The target is the CRISPR system Cms protein Csm2 from Thermococcus.

Target sequence: MGYNSFQGGGYSRNRGYQGQRQPPGNDKIEEIKRSAKNFFEWSAQERLQNAMELGKYLSHNLKTNQIRRVLEIARRIHLEIRRGKERDFVDDVVRMRYLLAYAVGKTTNRNQREALKNFYEILDQMLDVIMKPKDSEDLKPAEKFEIFYDFLQAVVAYHKFYGGVD

Starting minibinder sequence: DDFDIDFEDPEEERELAYELFMAFFNGDDEELERLAKKFGLLNDDGEYDIDKVFKALAKVYDYILEEEEEEEQ

Folding the sequences together gives this model.
């Protein structure tokens, strides 16, 4: 479905290309970014593998406290859901998405900014799906957020596992 | 009631919100802890209270929107 499978595209690659700035399509983080809009279709094994790969990537580029900040915001929303305040949950998700985007823009260290941008783009796509329910969905937004929260916990755990600095 | 401290100067509140945002997202635990103690954002255990901190961060969201509007003019 989503491809673009075709043949013969490579033979003109060396000529006349200007302005193509796309990164190579083989980076594991790029693969995760492309599939993040389908997060709720990932198998348990895919969720685990992607959390591991993301955590490993982030362990080289971000401090533990920077990663934990995202989890702390998500944990607050998780607790609101458990308290039965689901109406406030959506507004808090909107605020989370905006605050994360702004934090990327305000990060001056180039390596940290790129890592935060990749991380937040992945999360933002998942949050976008949570906020935009479809007619035939099986899960309510709050239930989707709990799966997202569990994924975040795994990313943080693997960040620590791969030697993320404090 | 955005903070536990009643600020008389709205600009002081705005500067605190920005400092808290930067300390939080830069992962600067010492500065975050200092700000939380100074402005009453601690829980009963003496650790910062994520509910109070998030409310303060949400206030920054409003200030950021105001700032972006001014820059576009």

Every structure and every effect on binding described here comes from computation, not from experiment.

With D29M+F54Y, binding is expected to decrease relative to the starting design, which remains the running best. In that design, D29 in the binder's second helix hydrogen-bonds to target N65 and forms a salt bridge with target R69, while F54 in the third helix rests against target I73, R76 and D92. Methionine cannot replace those polar bonds, and tyrosine adds a hydroxyl that needs room and a partner. The variant has no reliable modelled position on the target, so either change could be responsible.

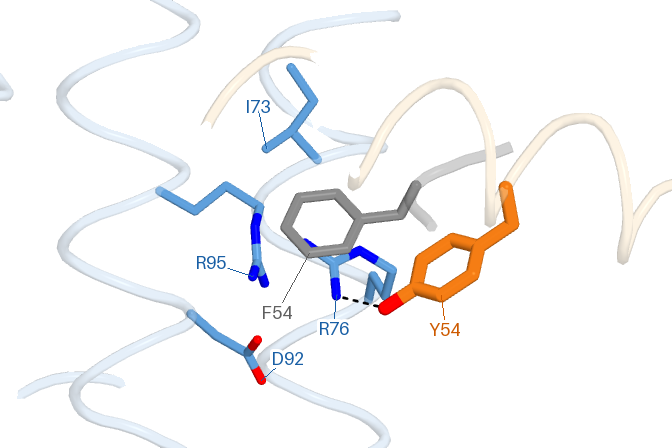
F54Y is shown beside target I73, R76, D92 and R95, with the old side chain gray, the new one orange and target residues blue. Only one of the repeated predictions is pictured each time, with dashes for its possible hydrogen bonds; the discussion ignores those that don't recur across predictions.

F25M+D29L appears in the model to impair binding. F25, in the binder's first helix, lies against a hydrophobic patch formed by target I73, L99 and A103. Methionine keeps the nonpolar character but trades a rigid ring for a flexible chain, and leucine removes the charge facing target R69. The complex is too uncertain to show new contacts, and both changes are dropped.

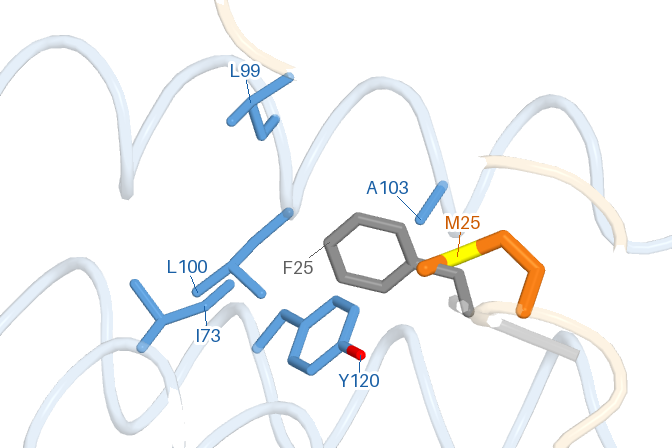
F25M is shown near target I73, L99, L100, A103 and Y120, with the variant laid onto the earlier design's pose.

The G27H+L65W variant, set against the running best, is a weaker predicted binder. G27 sits in a binder loop that skims target K63, N65, Q66 and R69, whereas binder L65 makes no lasting contact. Glycine permits tight turns and close approaches, so histidine may strain or crowd the loop. Without a dependable model, though, the bulky tryptophan cannot be excused.

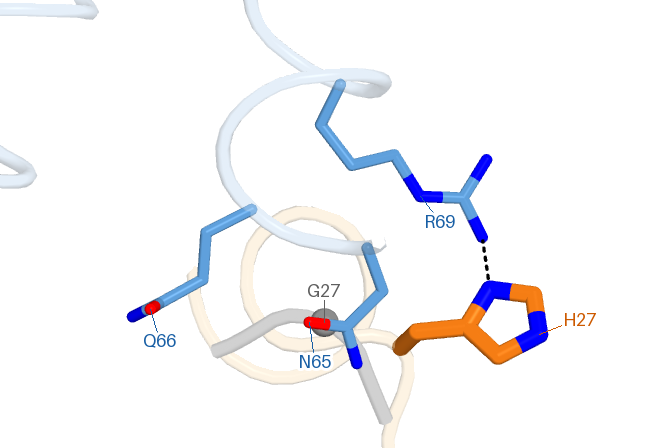
G27H is shown with target N65, Q66 and R69.

The A58V+D62E change seems to help predicted binding, and this variant becomes the running best. Both positions lie in the binder's third helix. A58 only grazes target R95, but the larger valine settles against it, a reminder that arginine offers a nonpolar stem as well as a charged tip. Position 62 has no stable target contact before or after. The closer fit at 58 is the visible explanation, although glutamate may also contribute by favoring a helix more than aspartate does.

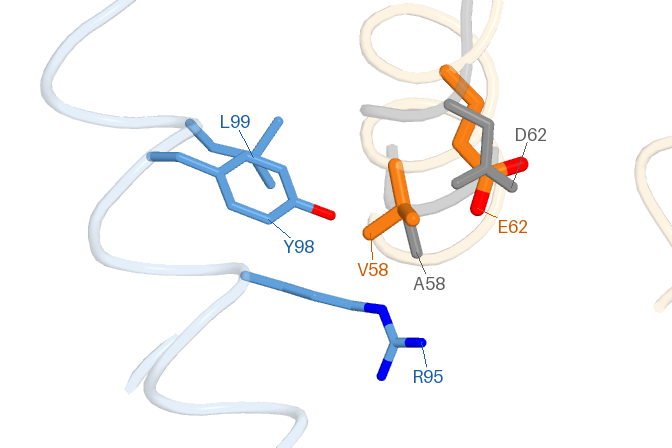
A58V and D62E are shown with target R95, Y98 and L99.

Next to the running best, the I64L+L65M variant is predicted to bind better, and both changes are carried forward. Leucine at 64 lies against target Y102 as isoleucine did, and methionine at 65 now brushes the same ring. Elsewhere, binder F54 gains contact with target D92 and binder Y61 with target L99, though binder K55 comes near the like-charged target R76. The third helix may be seating more snugly, but neither change can be credited alone.

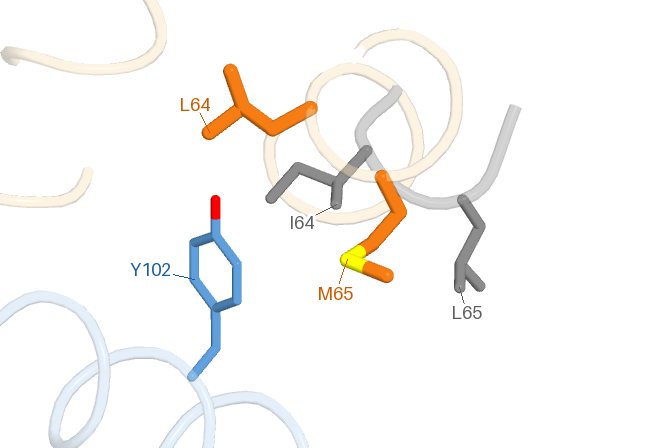
I64L and L65M are shown with target Y102.

Once F24S+Y61F is considered, binding is expected to fall sharply relative to the running best. Binder F24 lies against target R69 and I73 and makes a backbone hydrogen bond to R69, while binder Y61 meets target Y98, L99 and Y102. Serine discards a whole ring's worth of nonpolar surface, whereas phenylalanine loses only a hydroxyl. That makes F24S the likelier culprit on chemical grounds, but no trustworthy complex emerges to confirm it.

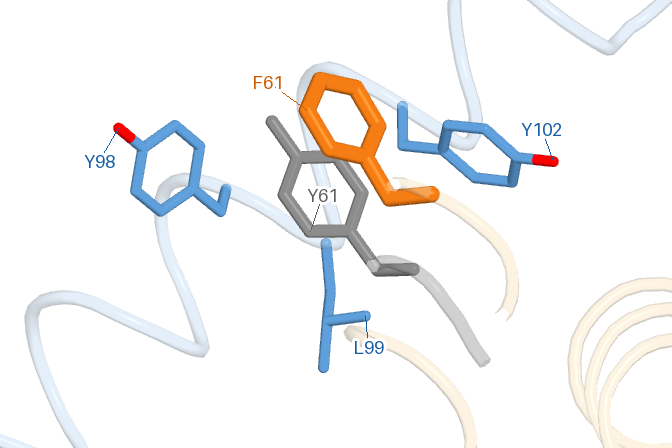
Y61F is shown with target Y98, L99 and Y102.

F21H+L64I appears to impair predicted binding severely. F21, in the binder's first helix, nestles among target L99, Y102 and A103, largely nonpolar surroundings that probably suit a smaller, polar histidine poorly. L64I restores the starting residue next to target Y102. The model cannot place this variant with confidence, leaving each change's share unknown.

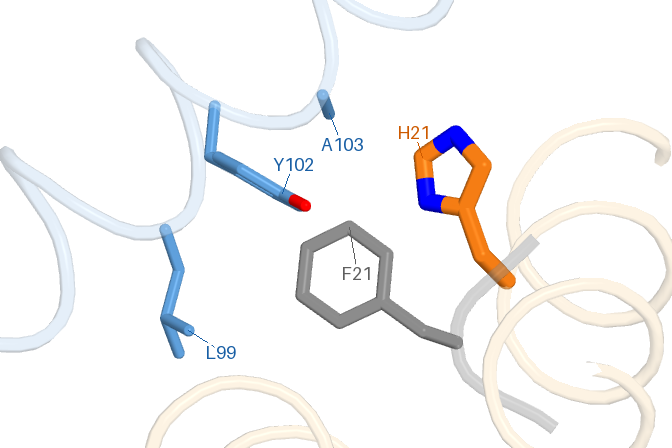
F21H is shown near target L99, Y102 and A103, with the variant laid onto the earlier design's pose.

The Y18N+M22N+E68K variant is predicted to be about as strong a binder as the running best, and it is not kept. Binder Y18 and M22 both lean against target K106. Asparagine at 18 hydrogen-bonds to that lysine instead, asparagine at 22 hardly reaches it, and binder F21 picks up contact with it. Meanwhile, lysine at 68 loses the hydrogen bond that binder E68 makes to target Y102. These gains and losses may simply cancel.

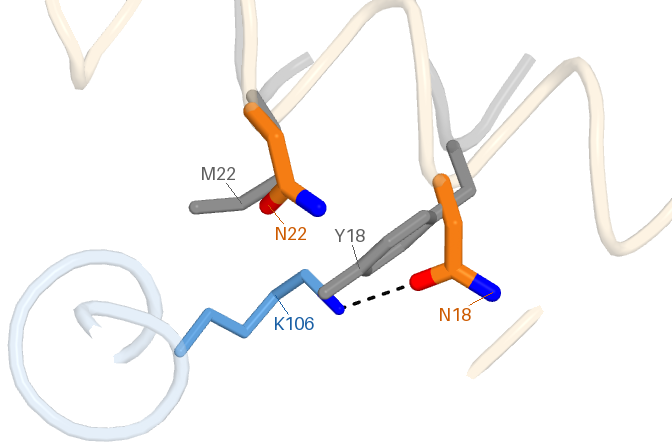
Y18N and M22N are shown with target K106.

The D29E+L32E+L57Q change seems to hurt predicted binding badly. Glutamate at 29 keeps the charge but is longer, which could misalign the bonds to target N65 and R69. Binder L32, in the second helix, lightly touches R69, and binder L57, in the third, covers target L99. Making both leucines polar could weaken the interface or the binder's own fold. With no credible arrangement of the complex, these remain possibilities.

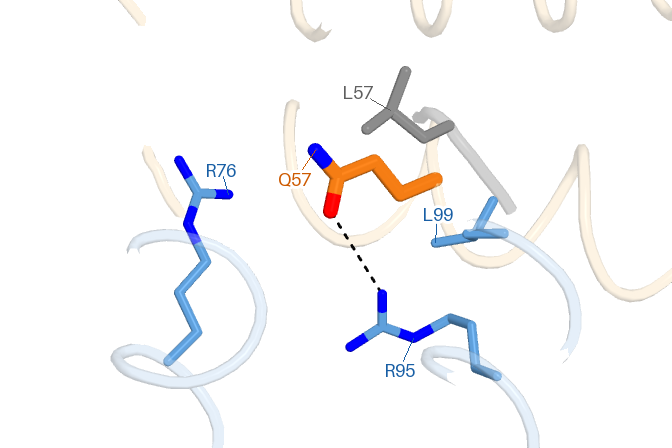
L57Q is shown with target R76, R95 and L99.

Next to the running best, the F54M+L64I variant is predicted to bind far worse. Binder F54 spans target I73, R76, D92, R95 and L99, and methionine retains only I73 and R76. Binder L57 and Y61 also lose target L99, although Y61 gains target R95. Isoleucine at 64 still meets target Y102. The pattern suggests that the broad ring at 54 helps seat the third helix, though L64I may share the blame.

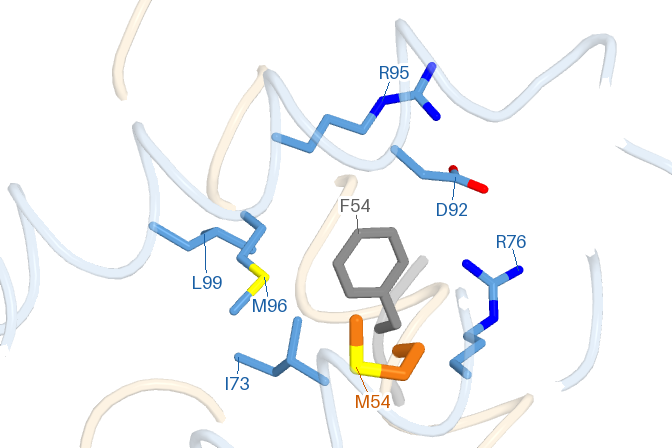
F54M is shown with target I73, R76, D92, R95, M96 and L99.

With Y48F+V58T, binding is expected to drop steeply relative to the running best. Y48, in a binder loop, hydrogen-bonds to target E72, and phenylalanine lacks the hydroxyl to do so. Threonine resembles valine in shape but brings a polar group to where binder V58 meets target R95. The variant's placement is unresolved, so either small alteration, or both, could account for the loss.

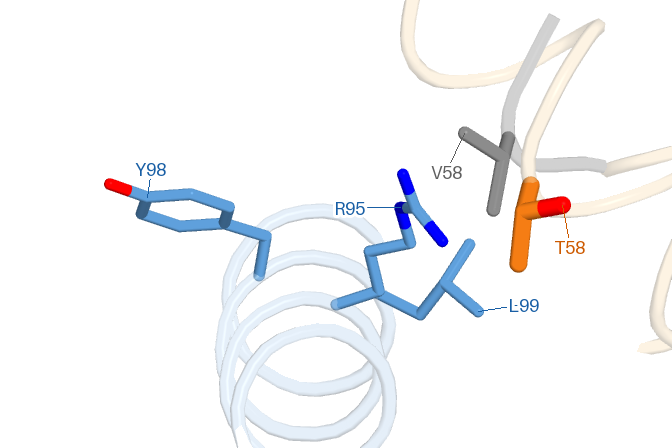
V58T is shown with target R95, Y98 and L99.

D28S+E68H appears to weaken binding in the model. In the binder's loop, D28 is only just in reach of target R69, and serine makes glancing contacts with target N65 and R69. Binder L32 moves against R69, but two hydrogen bonds nearby disappear: binder N26 to target K63, and binder D29 to target N65. Histidine at 68 also gives up the bond to target Y102. A plausible reading is that D28 helps position its neighbors despite making little contact itself.

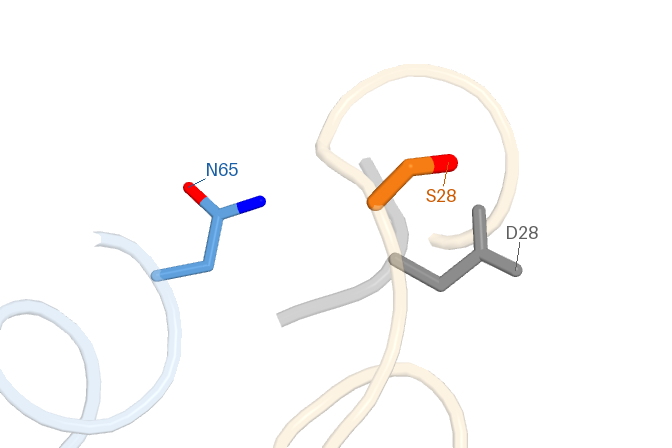
D28S is shown with target N65.

The F24M+Y61H variant, set against the running best, is a much weaker predicted binder. Methionine replaces the ring lying against target R69 and I73, and histidine puts a smaller, more polar ring beside target Y98, L99 and Y102. No well-defined complex results. Both variants that alter this pair fare poorly, which suggests that at least one of the original aromatics matters, without saying which.

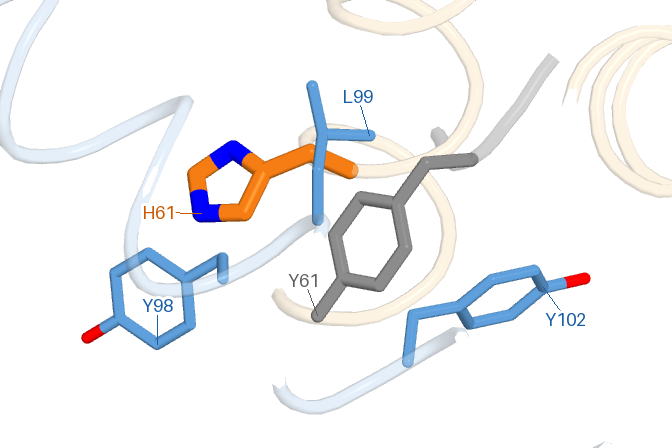
Y61H is shown with target Y98, L99 and Y102.

The R14A+L64E+E68K change seems to do essentially nothing to predicted binding, so the running best stands. Binder position 14 has no regular contact with the target either way. Glutamate at 64 still lies against target Y102, showing that a charged side chain can fit there, while lysine at 68 again loses its predecessor's hydrogen bond to that tyrosine. Binder F21 and Y61 slip off target L99, and binder F54 off target D92. The contacts do not explain why these losses cost so little.

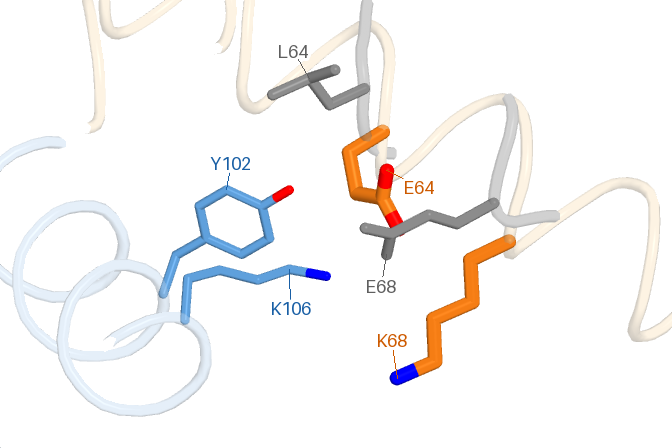
L64E and E68K are shown with target Y102 and K106.

Next to the running best, the P10N+Y18N+L64E variant is predicted to bind better, and it takes over with all three changes. Position 10, in a binder loop, stays clear of the target. Binder N18 hydrogen-bonds to target K106, and binder E64 now both rests against target Y102 and hydrogen-bonds to it. Binder F54 loses target D92 and binder Y61 loses target L99, but binder K55 also moves away from the like charge of target R76.

The new hydrogen bonds are a plausible source of the gain. Yet Y18N and L64E each appeared earlier in a variant that only held level. Both of those included E68K, which may have masked a benefit, and a role for P10N cannot be excluded.

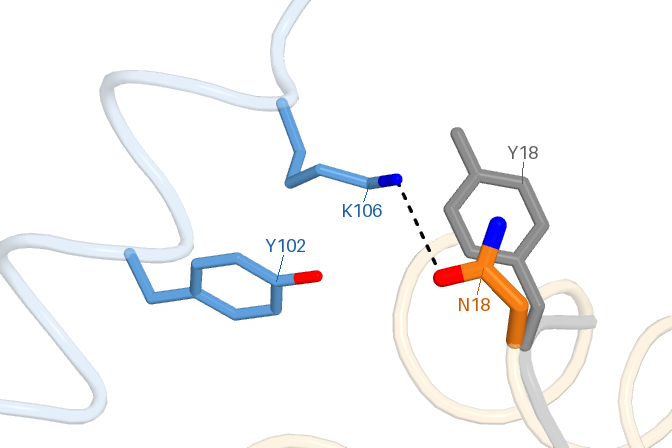
Y18N is shown with target Y102 and K106.

Once F21M+F24H+D29E is considered, binding is expected to decrease greatly relative to the running best. Methionine removes the ring among target L99, Y102 and A103, histidine brings polarity next to target I73, and glutamate lengthens the side chain serving target N65 and R69. Three established contact points are disturbed together, and the model finds no convincing fit from which to separate their effects.

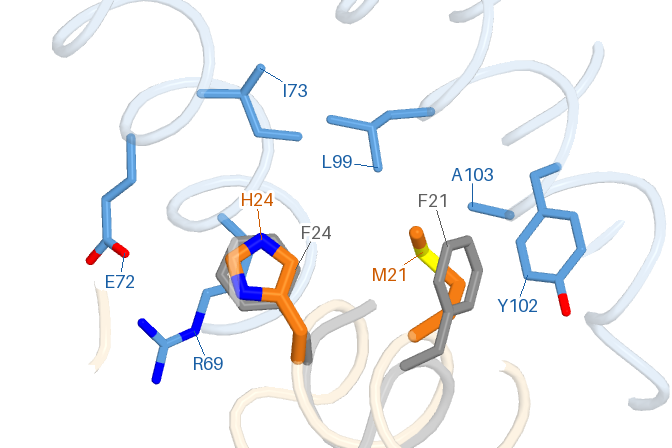
F21M and F24H are shown with target R69, E72, I73, L99, Y102 and A103.

L32D+E64L appears to reduce predicted binding. Aspartate at 32 forms a salt bridge with target R69, and binder D51 gains one with target R83. However, leucine at 64 keeps only the nonpolar contact with target Y102, and binder Y48 loses its hydrogen bond to target E72. Binder F25 and F54 both leave target L99, although binder Y61 regains it and F54 regains target D92. Added salt bridges need not improve a design when other contacts give way.

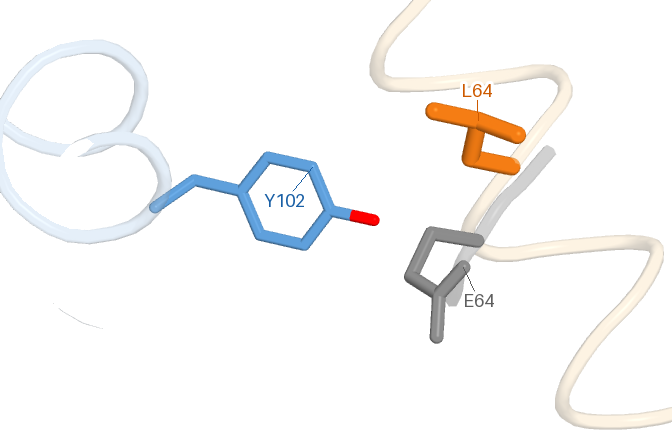
E64L is shown with target Y102.

The G27L+D28W variant, set against the running best, is a far weaker predicted binder. Where binder G27 skims target K63, N65, Q66 and R69, leucine manages only a faint contact with N65, and tryptophan at 28 finds no stable partner. Binder N26 loses its backbone hydrogen bond to target K63, and binder F25 loses target L99. The added bulk probably distorts the loop or pushes it away.

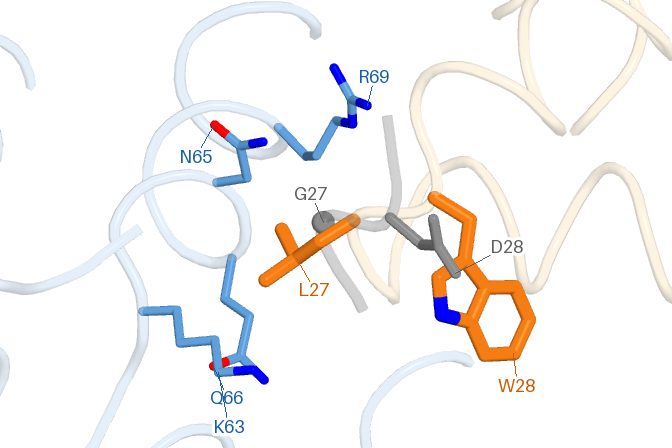
G27L and D28W are shown with target K63, N65, Q66 and R69.

The best design overall is therefore the one reached with P10N+Y18N+L64E. It differs from the start by P10N+Y18N+A58V+D62E+I64E+L65M, has a confidently modelled interface, and is predicted to bind far better.

Final sequence: DDFDIDFEDNEEERELANELFMAFFNGDDEELERLAKKFGLLNDDGEYDIDKVFKALVKVYEYEMEEEEEEEQ

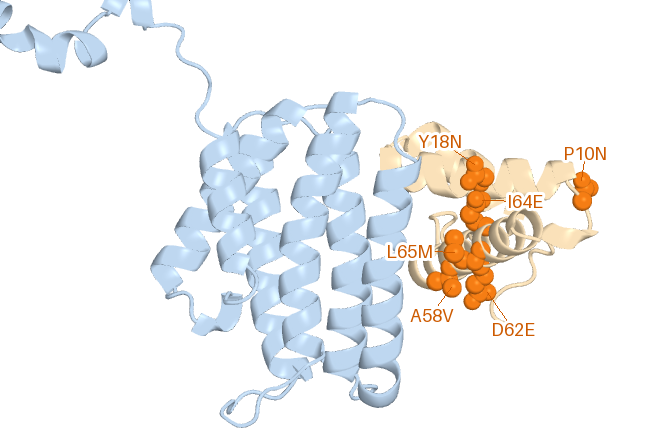
The final complex is shown with the target pale blue, the binder pale orange and the side chains that differ from the start as orange spheres.

The predictions favor a binder that covers target I73, L99, Y102 and A103 and the neighboring arginine stems with large hydrophobic side chains. Binder F21, F24, F25, F54 and Y61 supply the rings, supported by L57 against target L99 and V58 against target R95. Around this core, the favored design places matched polar groups: binder N18 at target K106, D29 at target N65 and R69, Y48 at target E72, D51 at target R76, and E64 at target Y102. It also keeps G27 and D28 in the loop, where the backbone of binder N26 reaches target K63.

The predictions disfavor variants that replace the core rings with smaller, more flexible or more polar side chains, alter D29, or add bulk to that loop. Binder positions 18 and 64, toward target K106 and Y102, are more accommodating. Because changes always come in groups, these preferences are firmer as an overall pattern than for any single residue.